Designing a minibinder against Vibrio acyl-homoserine-lactone synthase

An arginine stands out at this site on Vibrio acyl-homoserine-lactone synthase, an enzyme that makes quorum-sensing signals. It sits on a helix beside a hydrophobic patch, offering a binder both a charged tip and a long flank to lean on.

Target sequence: MINIECKCKTELSNQEYDELLTLRYRVFKQRLNWDVDAEDQHESDNYDHLNPTYLLARNEQQMIGCWRILPTRGNYMLKDTFPQCLGGEKAPESESIYELSRFAVERNQSSGAHYTPGTVTMEMFKAIYLYGVQHSISHYVTVTSTGVEKLLKRIGLPHQRFGSSEVHTLGDTKSVGLLIPVDQAFRQSVGLA

Starting minibinder, 63 residues: MIKDEILRAFGVDPDNLTQESLDRFMDSLDSPEFDAELARMSGGDTEREKEALYDFFAVFPFR

Folding the sequences together gives this model.
Amino acid sequence: MINIECKCKTELSNQEYDELLTLRYRVFKQRLNWDVDAEDQHESDNYDHLNPTYLLARNEQQMIGCWRILPTRGNYMLKDTFPQCLGGEKAPESESIYELSRFAVERNQSSGAHYTPGTVTMEMFKAIYLYGVQHSISHYVTVTSTGVEKLLKRIGLPHQRFGSSEVHTLGDTKSVGLLIPVDQAFRQSVGLA
Amino acid sequence: MIKDEILRAFGVDPDNLTQESLDRFMDSLDSPEFDAELARMSGGDTEREKEALYDFFAVFPFR
């Protein structure tokens, strides 16, 4: 059974925060070898110091998925690290627009596990939609790979590129900036009635 | 897993997912060849297809 919670950083215990950074290390540094800051088997960046909200997925006690939520009324990755992905468009700065970053799901299952990465991902996408409705979020923004964009299109999750719509190589990953409306199409794409 | 069989069909080792192999695979995600493999592996079952697509998000985390 998958339990999903949204907590701001100050609500996390030291153990929970350690689990989060360790999961991010396994996914972004160990598996994908992204150019990220990793120390002592933890991955974190400067945006983790802005008291973000984290969406956390657990199978029982084990953290197996995470997502970071930042307001656009401050520093966030699309605006402050990857502004080229805005394609010349002005960065959103609104109480109703939030950034998603650092989405990760554990791919390797323990023997006898009762979940698949797909079911965890679907539950996280449902939860991020519901979080948006609950907090009067009109749109999410994100910087992601062209692969993720193609997957979003296939599941019918609404999205559009910023400005010139150019693809940018960030590190060695073809990437785009996306604006994602929290609307009925989003709700339907994640299997909510 | 359907995801793993599709990755193998496109020459990607699901047990050794590197950014390099994923970059080569990403171009196929909107191809007719990917459509054919997804349908074949799911037996045309829409729910199985959707679950497989969600499995792929774990392969491509958000930056």
């Amino acid at each position: 059974m998958i339990n999903i919670e949204c907590k701001c950083k100050t609500e996390l215990s030291n153990q929970e925060y350690d689990e989060l950074l360790t999961l991010r290390y396994r996914v972004f540094k160990q598996r994908l070898n992204w150019d990220v800051d990793a120390e002592d088997q933890h991955e974190s960046d400067n945006y983790d110091h802005l008291n973000p909200t984290y969406l956390l997925a657990r199978n029982e006690q084990q953290m197996i998925g995470c997502w970071r939520i930042l307001p656009t009324r401050g520093n966030y990755m699309l605006k402050d690290t990857f502004p080229q992905c805005l394609g010349g468009e002005k960065a959103p700065e609104s109480e109703s627009i939030y950034e998603l970053s650092r989405f990760a799901v554990e791919r390797n299952q323990s023997s006898g596990a009762h979940y698949t990465p797909g079911t965890v991902t679907m539950e996280m996408f449902k939860a991020i939609y519901l979080y948006g409705v609950q907090h009067s979020i009109s749109h999410y923004v994100t910087v992601t790979s062209t692969g993720v964009e193609k997957l979003l299109k296939r599941i019918g999750l609404p999205h559009q590129r910023f400005g010139s719509s150019e693809v940018h190589t960030l590190g060695d990953t073809k990437s785009v900036g996306l604006l994602i409306p929290v609307d009925q199409a989003f709700r339907q794409s994640v299997g909510l009635a | 897993m359907i995801k793993d069989e599709i990755l193998r069909a496109f020459g990607v080792d699901p047990d050794n997912l590197t950014q390099e192999s994923l970059d080569r695979f990403m171009d196929s995600l909107d191809s007719p060849e990917f459509d054919a493999e997804l349908a074949r592996m799911s037996g045309g079952d829409t729910e199985r297809e959707k679950e497989a697509l969600y499995d792929f998000f774990a392969v491509f985390p958000f930056r």

All structures and outcomes here come from computation, and none has been confirmed by experiment. Each mutant is compared with the parent sequence, meaning the best design so far, and changes are carried forward only where stated.

Phe57Met and Val59Leu both fall in binder helix 4. Phe57 nestles among the target's Phe103, Phe125, Leu151 and Ile155, while Val59 only grazes the surface. Predicted binding after these changes is about the same. Met57 keeps part of the hydrophobic patch and Leu59 reaches target Arg107, so losses and gains may cancel.

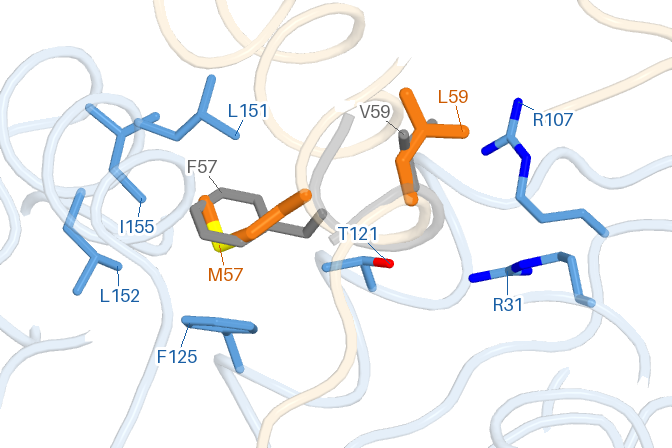
Phe57Met and Val59Leu, with old side chains gray, new ones orange, and target residues including Arg107, Phe125 and Leu151 blue. The close-ups each come from a single predicted structure, whose polar contacts are dashed; the text goes by what most predictions agree on, which may be fewer bonds.

The next mutant combines Phe34Val, Val59Ile and Pro61Ala. Phe34, in helix 3, leans on that prominent target arginine, Arg154. Val59 is peripheral, and Pro61, in the tail, meets target Val27, Phe28 and Leu32. The computed verdict is much worse binding. Val34 loses the arginine and the other new residues make little contact, suggesting that the smaller side chains leave gaps.

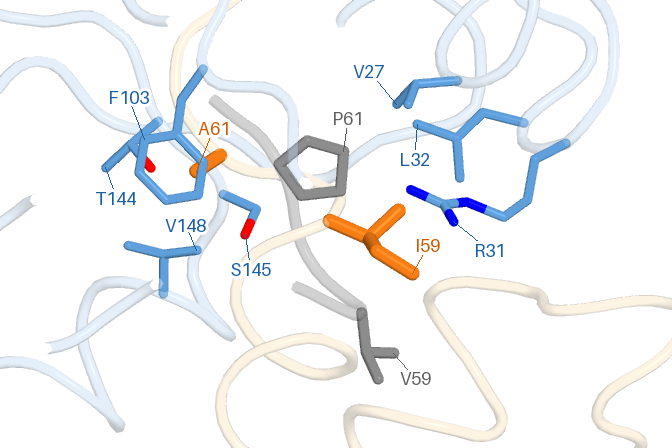
Pro61Ala and Val59Ile near target Val27, Arg31 and Leu32.

Met26Asp alters a helix 2 residue lying against target Ser145 and Gly147, and Phe62Met a tail residue against Trp67, Phe103 and Val148. This mutant is expected to bind better than the parent sequence, and both changes are kept. Asp26 forms a salt bridge with target Lys150 and hydrogen bonds to Thr146 and the Gly147 backbone, while Met62 adds contact with Phe125. Either charge pairing or a more flexible fit could be responsible.

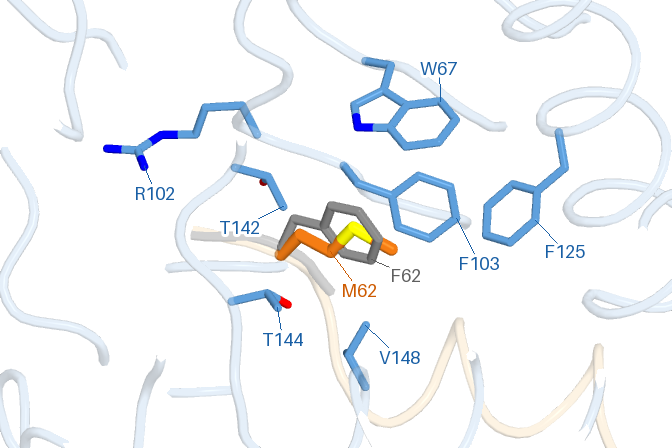
Phe62Met among target Trp67, Phe103, Phe125 and Val148.

Asp27Trp replaces the salt-bridge partner of target Lys174, and Leu53Trp a residue resting on Arg154 and Ile155. In this binder, the pair sharply reduces predicted binding. Trp53 adds target Leu151, but Trp27 makes almost no contact. The lost charge pair, the extra bulk or both may be to blame.

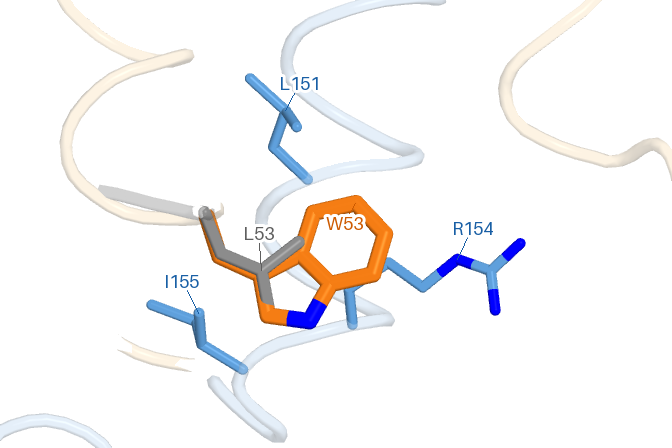
Leu53Trp beside target Leu151, Arg154 and Ile155.

Gln19Gly and Leu29Ala sit in helix 2, where Gln19 touches target Asp172 and Leu29 covers Gly147, Lys150 and Leu151. Modelled binding afterwards is greatly reduced. Ala29 no longer reaches Gly147 or Leu151, and Gly19 hardly engages. Lost packing is a plausible cause, and glycine may also loosen the helix.

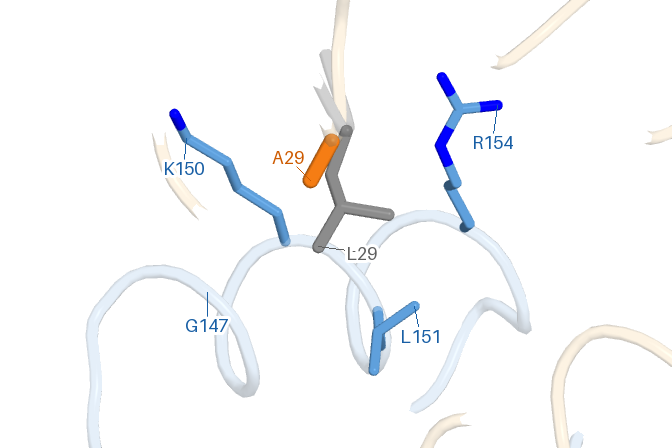
Leu29Ala with target Gly147, Lys150, Leu151 and Arg154.

Leu22Ile, Tyr54Arg and Met62Gln come together. Leu22 brushes target Leu32, Tyr54 spreads across Gly118, Met122, Phe125 and Ile155, and Met62 occupies the pocket by Trp67. The predicted verdict is roughly steady binding. Arg54 keeps only Gly118 and Met122, while Gln62 hydrogen bonds to target Trp67, Thr142 and nearby backbone. The pocket apparently accepts a polar group that finds partners, perhaps offsetting the reduced packing.

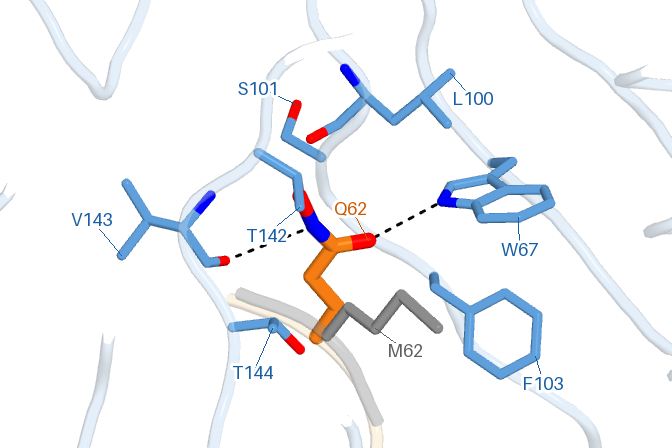
Met62Gln among target Trp67, Leu100, Thr142 and Val143.

Tyr54Phe, Phe57Gly and Ala58Ser all lie in helix 4. Both aromatic residues cover the hydrophobic patch, and Ala58 touches target Val105 and Arg107. The mutant is expected to fall short of the parent sequence. Phe54 retains most of its packing but loses the hydrogen bond to target Ser189, and Ser58 meets Pro117. Gly57 all but vacates the patch, which seems the likeliest cost.

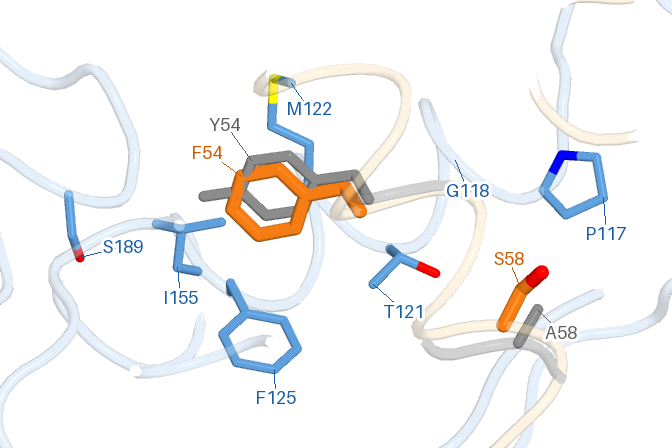
Tyr54Phe and Ala58Ser near target Pro117, Met122, Phe125 and Ser189.

Another mutant carries Met1Ser, Asp30Trp and Ala58Phe. Met1 has no lasting contact, loop residue Asp30 pairs with target Lys150, and Ala58 sits against Val105. Together they cut predicted binding heavily. Both new rings touch more of the target, Trp30 reaching Lys153 and Phe58 reaching Glu106 and Pro117. The missing salt bridge, or crowding at position 58, may outweigh that added surface.

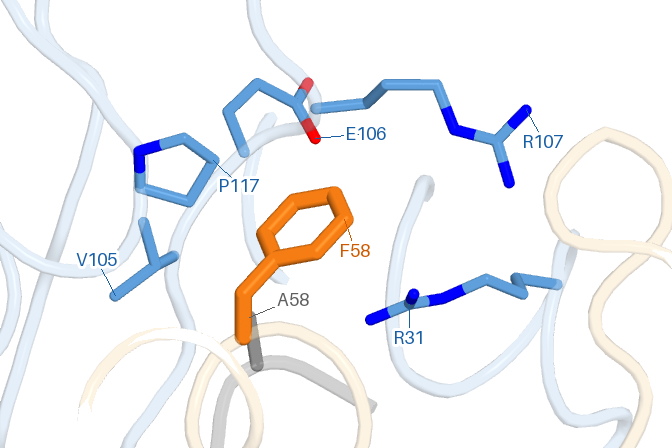
Ala58Phe beside target Val105, Glu106, Arg107 and Pro117.

Leu29Gln, Leu53Trp and Met62Val replace residues that meet target Leu151, Ile155 and Trp67, respectively. Computed binding after these changes is far weaker. Gln29 gains hydrogen bonds and Trp53 keeps its neighbours, but Val62 loses target Trp67, Phe125 and Val148. Valine may be too short for the pocket, though Leu53Trp has also appeared in another large drop.

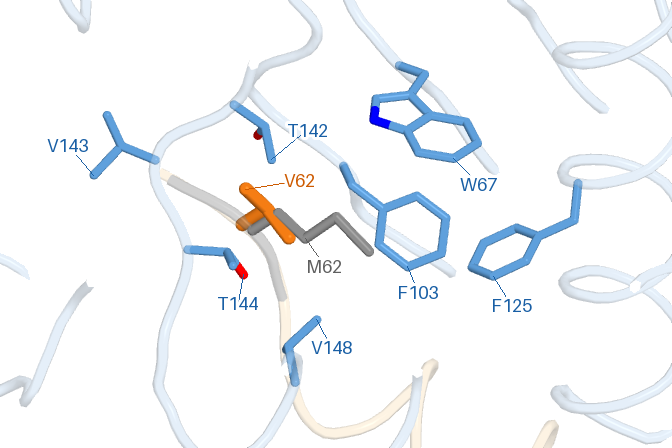
Met62Val among target Trp67, Phe103, Phe125 and Thr144.

Pro14Gly changes a loop residue whose backbone bonds to target Arg107, and Phe34Tyr adds a hydroxyl to the ring on Arg154. The modelled verdict is much worse binding. Both contacts survive, although binder Leu17 leaves Arg107. The contacts do not explain so large an effect.

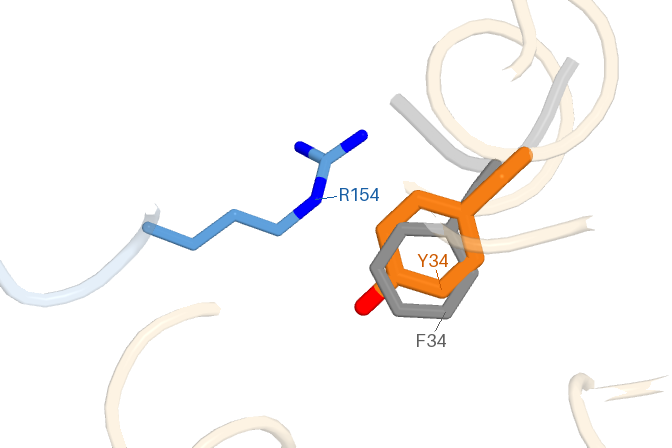
Phe34Tyr next to target Arg154.

Leu29Ala now comes with Phe56Ile, and both original residues rest on target Leu151. This mutant is expected to bind less well than the parent sequence. Ile56 keeps that contact, while Ala29 again loses it along with Gly147, supporting the idea that leucine's hydrophobic reach is useful here.

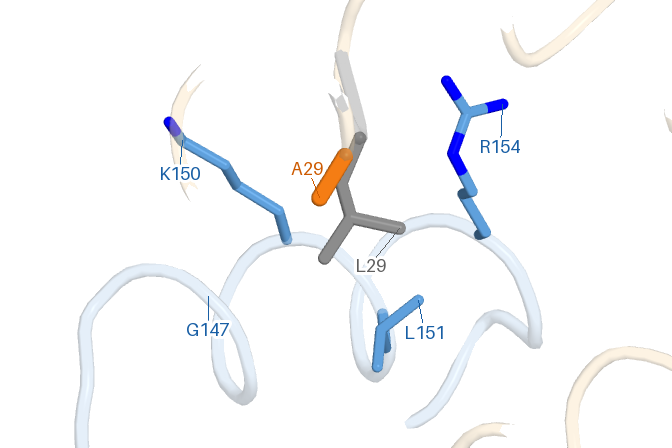
Leu29Ala near target Gly147, Lys150 and Leu151.

Next are Leu22Gln, Asp30Glu and Asp55Gly. Leu22 is marginal, Asp30 pairs with target Lys150, and Asp55 hydrogen bonds to Thr116 and Gly118. In this binder, the set leaves predicted binding essentially unaltered. Glu30 bridges both Lys150 and Lys153 of the target, while Gln22 and Gly55 make little or no contact. Either the Asp55 bonds are dispensable or new contacts compensate.

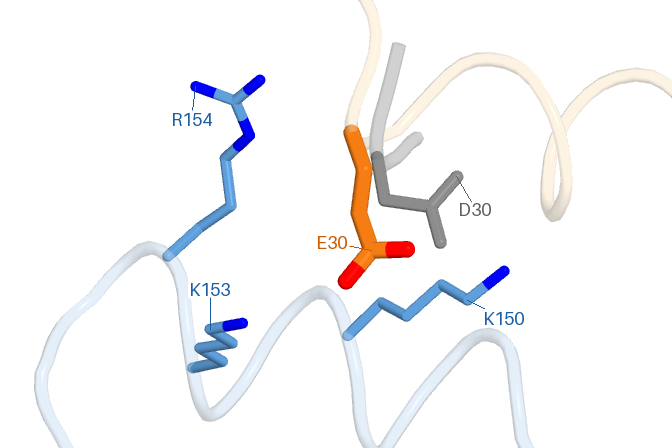
Asp30Glu with target Lys150, Lys153 and Arg154.

Asp26Ser, Phe34Trp and Val59Trp follow. Asp26 engages target Thr146, Gly147 and Lys150, Phe34 lies on Arg154, and Val59 skims Arg107. Predicted binding afterwards is greatly reduced. The tryptophans rest on those arginines, but Ser26 retains only a backbone hydrogen bond to Lys150. Losing the aspartate's network probably contributes, and position 34 may also be sensitive to shape.

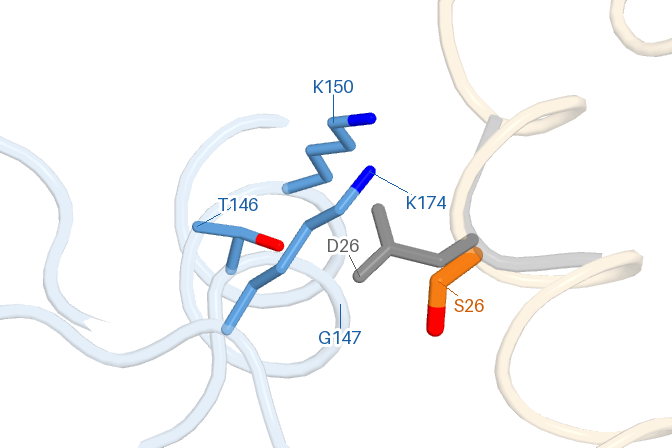
Asp26Ser near target Thr146, Gly147 and Lys150.

Leu22Tyr, Phe34Gln and Tyr54Ser replace a residue skimming target Leu32, the ring on Arg154 and a ring on the hydrophobic patch. The computed verdict is far weaker binding. Tyr22 gains a hydrogen bond to target Ser145, but Gln34 disengages and Ser54 keeps only Gly118 and Met122. Arg54 gave up the same contacts in a neutral mutant, so suspicion falls partly on position 34.

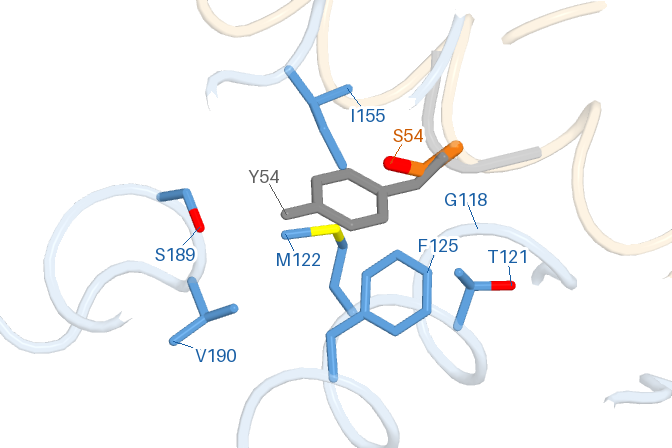
Tyr54Ser among target Gly118, Met122, Phe125 and Ile155.

Ser31Thr, Asp35Ser and Ala58Thr come next. Loop residue Ser31 grazes target Arg154, Asp35 in helix 3 forms a salt bridge with it, and Ala58 touches Val105 and Arg107. The mutant is expected to surpass the parent sequence, and all three changes are kept. The Thr31 backbone and Ser35 both hydrogen bond to Arg154, while Thr58 meets target Pro117. These small polar residues may fit more snugly, though none can be credited alone.

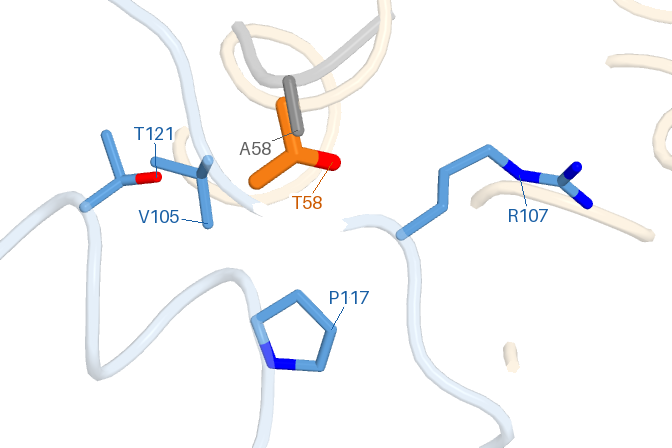
Ala58Thr beside target Val105, Arg107 and Pro117.

Phe57Met and Val59Leu return with Arg63Tyr. Phe57 sits in the hydrophobic patch, Val59 brushes target Arg31, and terminal Arg63 lies against Trp34, Phe82 and Leu170. In this binder, the set boosts predicted binding and is kept. Met57 covers less of the patch and Leu59 reaches target Arg107. Tyr63 preserves the old contacts and adds target Val143, Thr144 and a hydrogen bond to Ser175. The other two changes were neutral earlier, which points to tyrosine, although the parent sequence was different then.

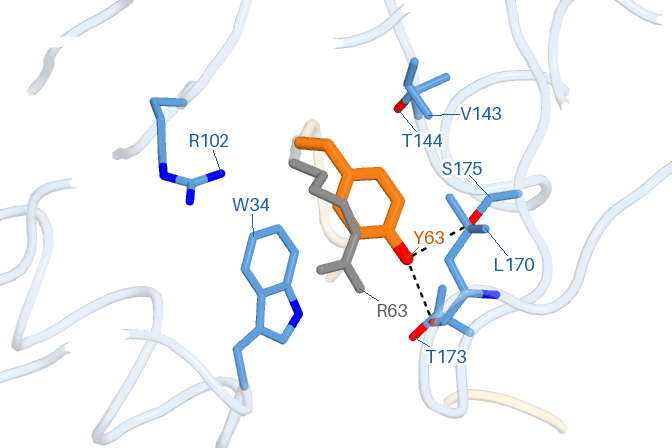
Arg63Tyr among target Trp34, Val143, Leu170 and Ser175.

The best design carries Met26Asp, Ser31Thr, Asp35Ser, Phe57Met, Ala58Thr, Val59Leu, Phe62Met and Arg63Tyr, and is predicted to bind far better than the start, with a confidently modelled interface.

Final sequence: MIKDEILRAFGVDPDNLTQESLDRFDDSLDTPEFSAELARMSGGDTEREKEALYDFMTLFPMY

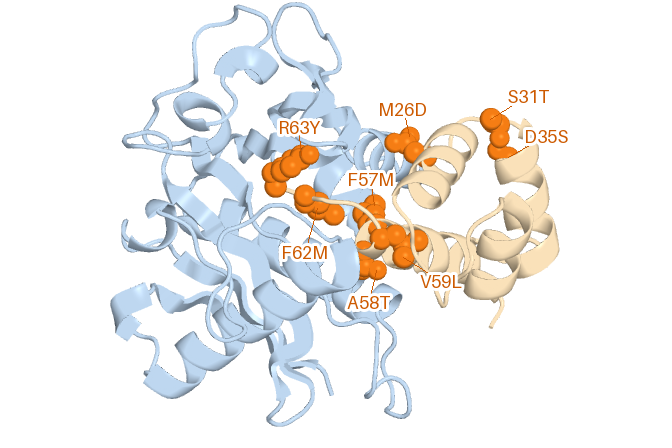
The final complex, with the target pale blue, the binder pale orange and side chains that differ from the start as orange spheres.

The predictions favor hydrophobic cover over the target's Phe125, Leu151 and Ile155, supplied by binder Leu29, Leu53, Tyr54 and Phe or Met at 57. Around it they favor acidic residues at 26, 27 and 30 facing target Lys150 and Lys174, and binder Phe34 with small hydrogen-bonding neighbours at target Arg154. In the tail, whose backbone bonds to target Arg102, they favor a long, flexible Met or Gln at 62 and Tyr at 63, with a modest side chain such as Thr nearby at 58.

They disfavor replacing binder Phe34, cutting 29, 57, 61 or 62 down to small residues, and placing large aromatics at 27, 30, 53 or 58. Every mutant carries several changes, so each of these single-position preferences remains an inference.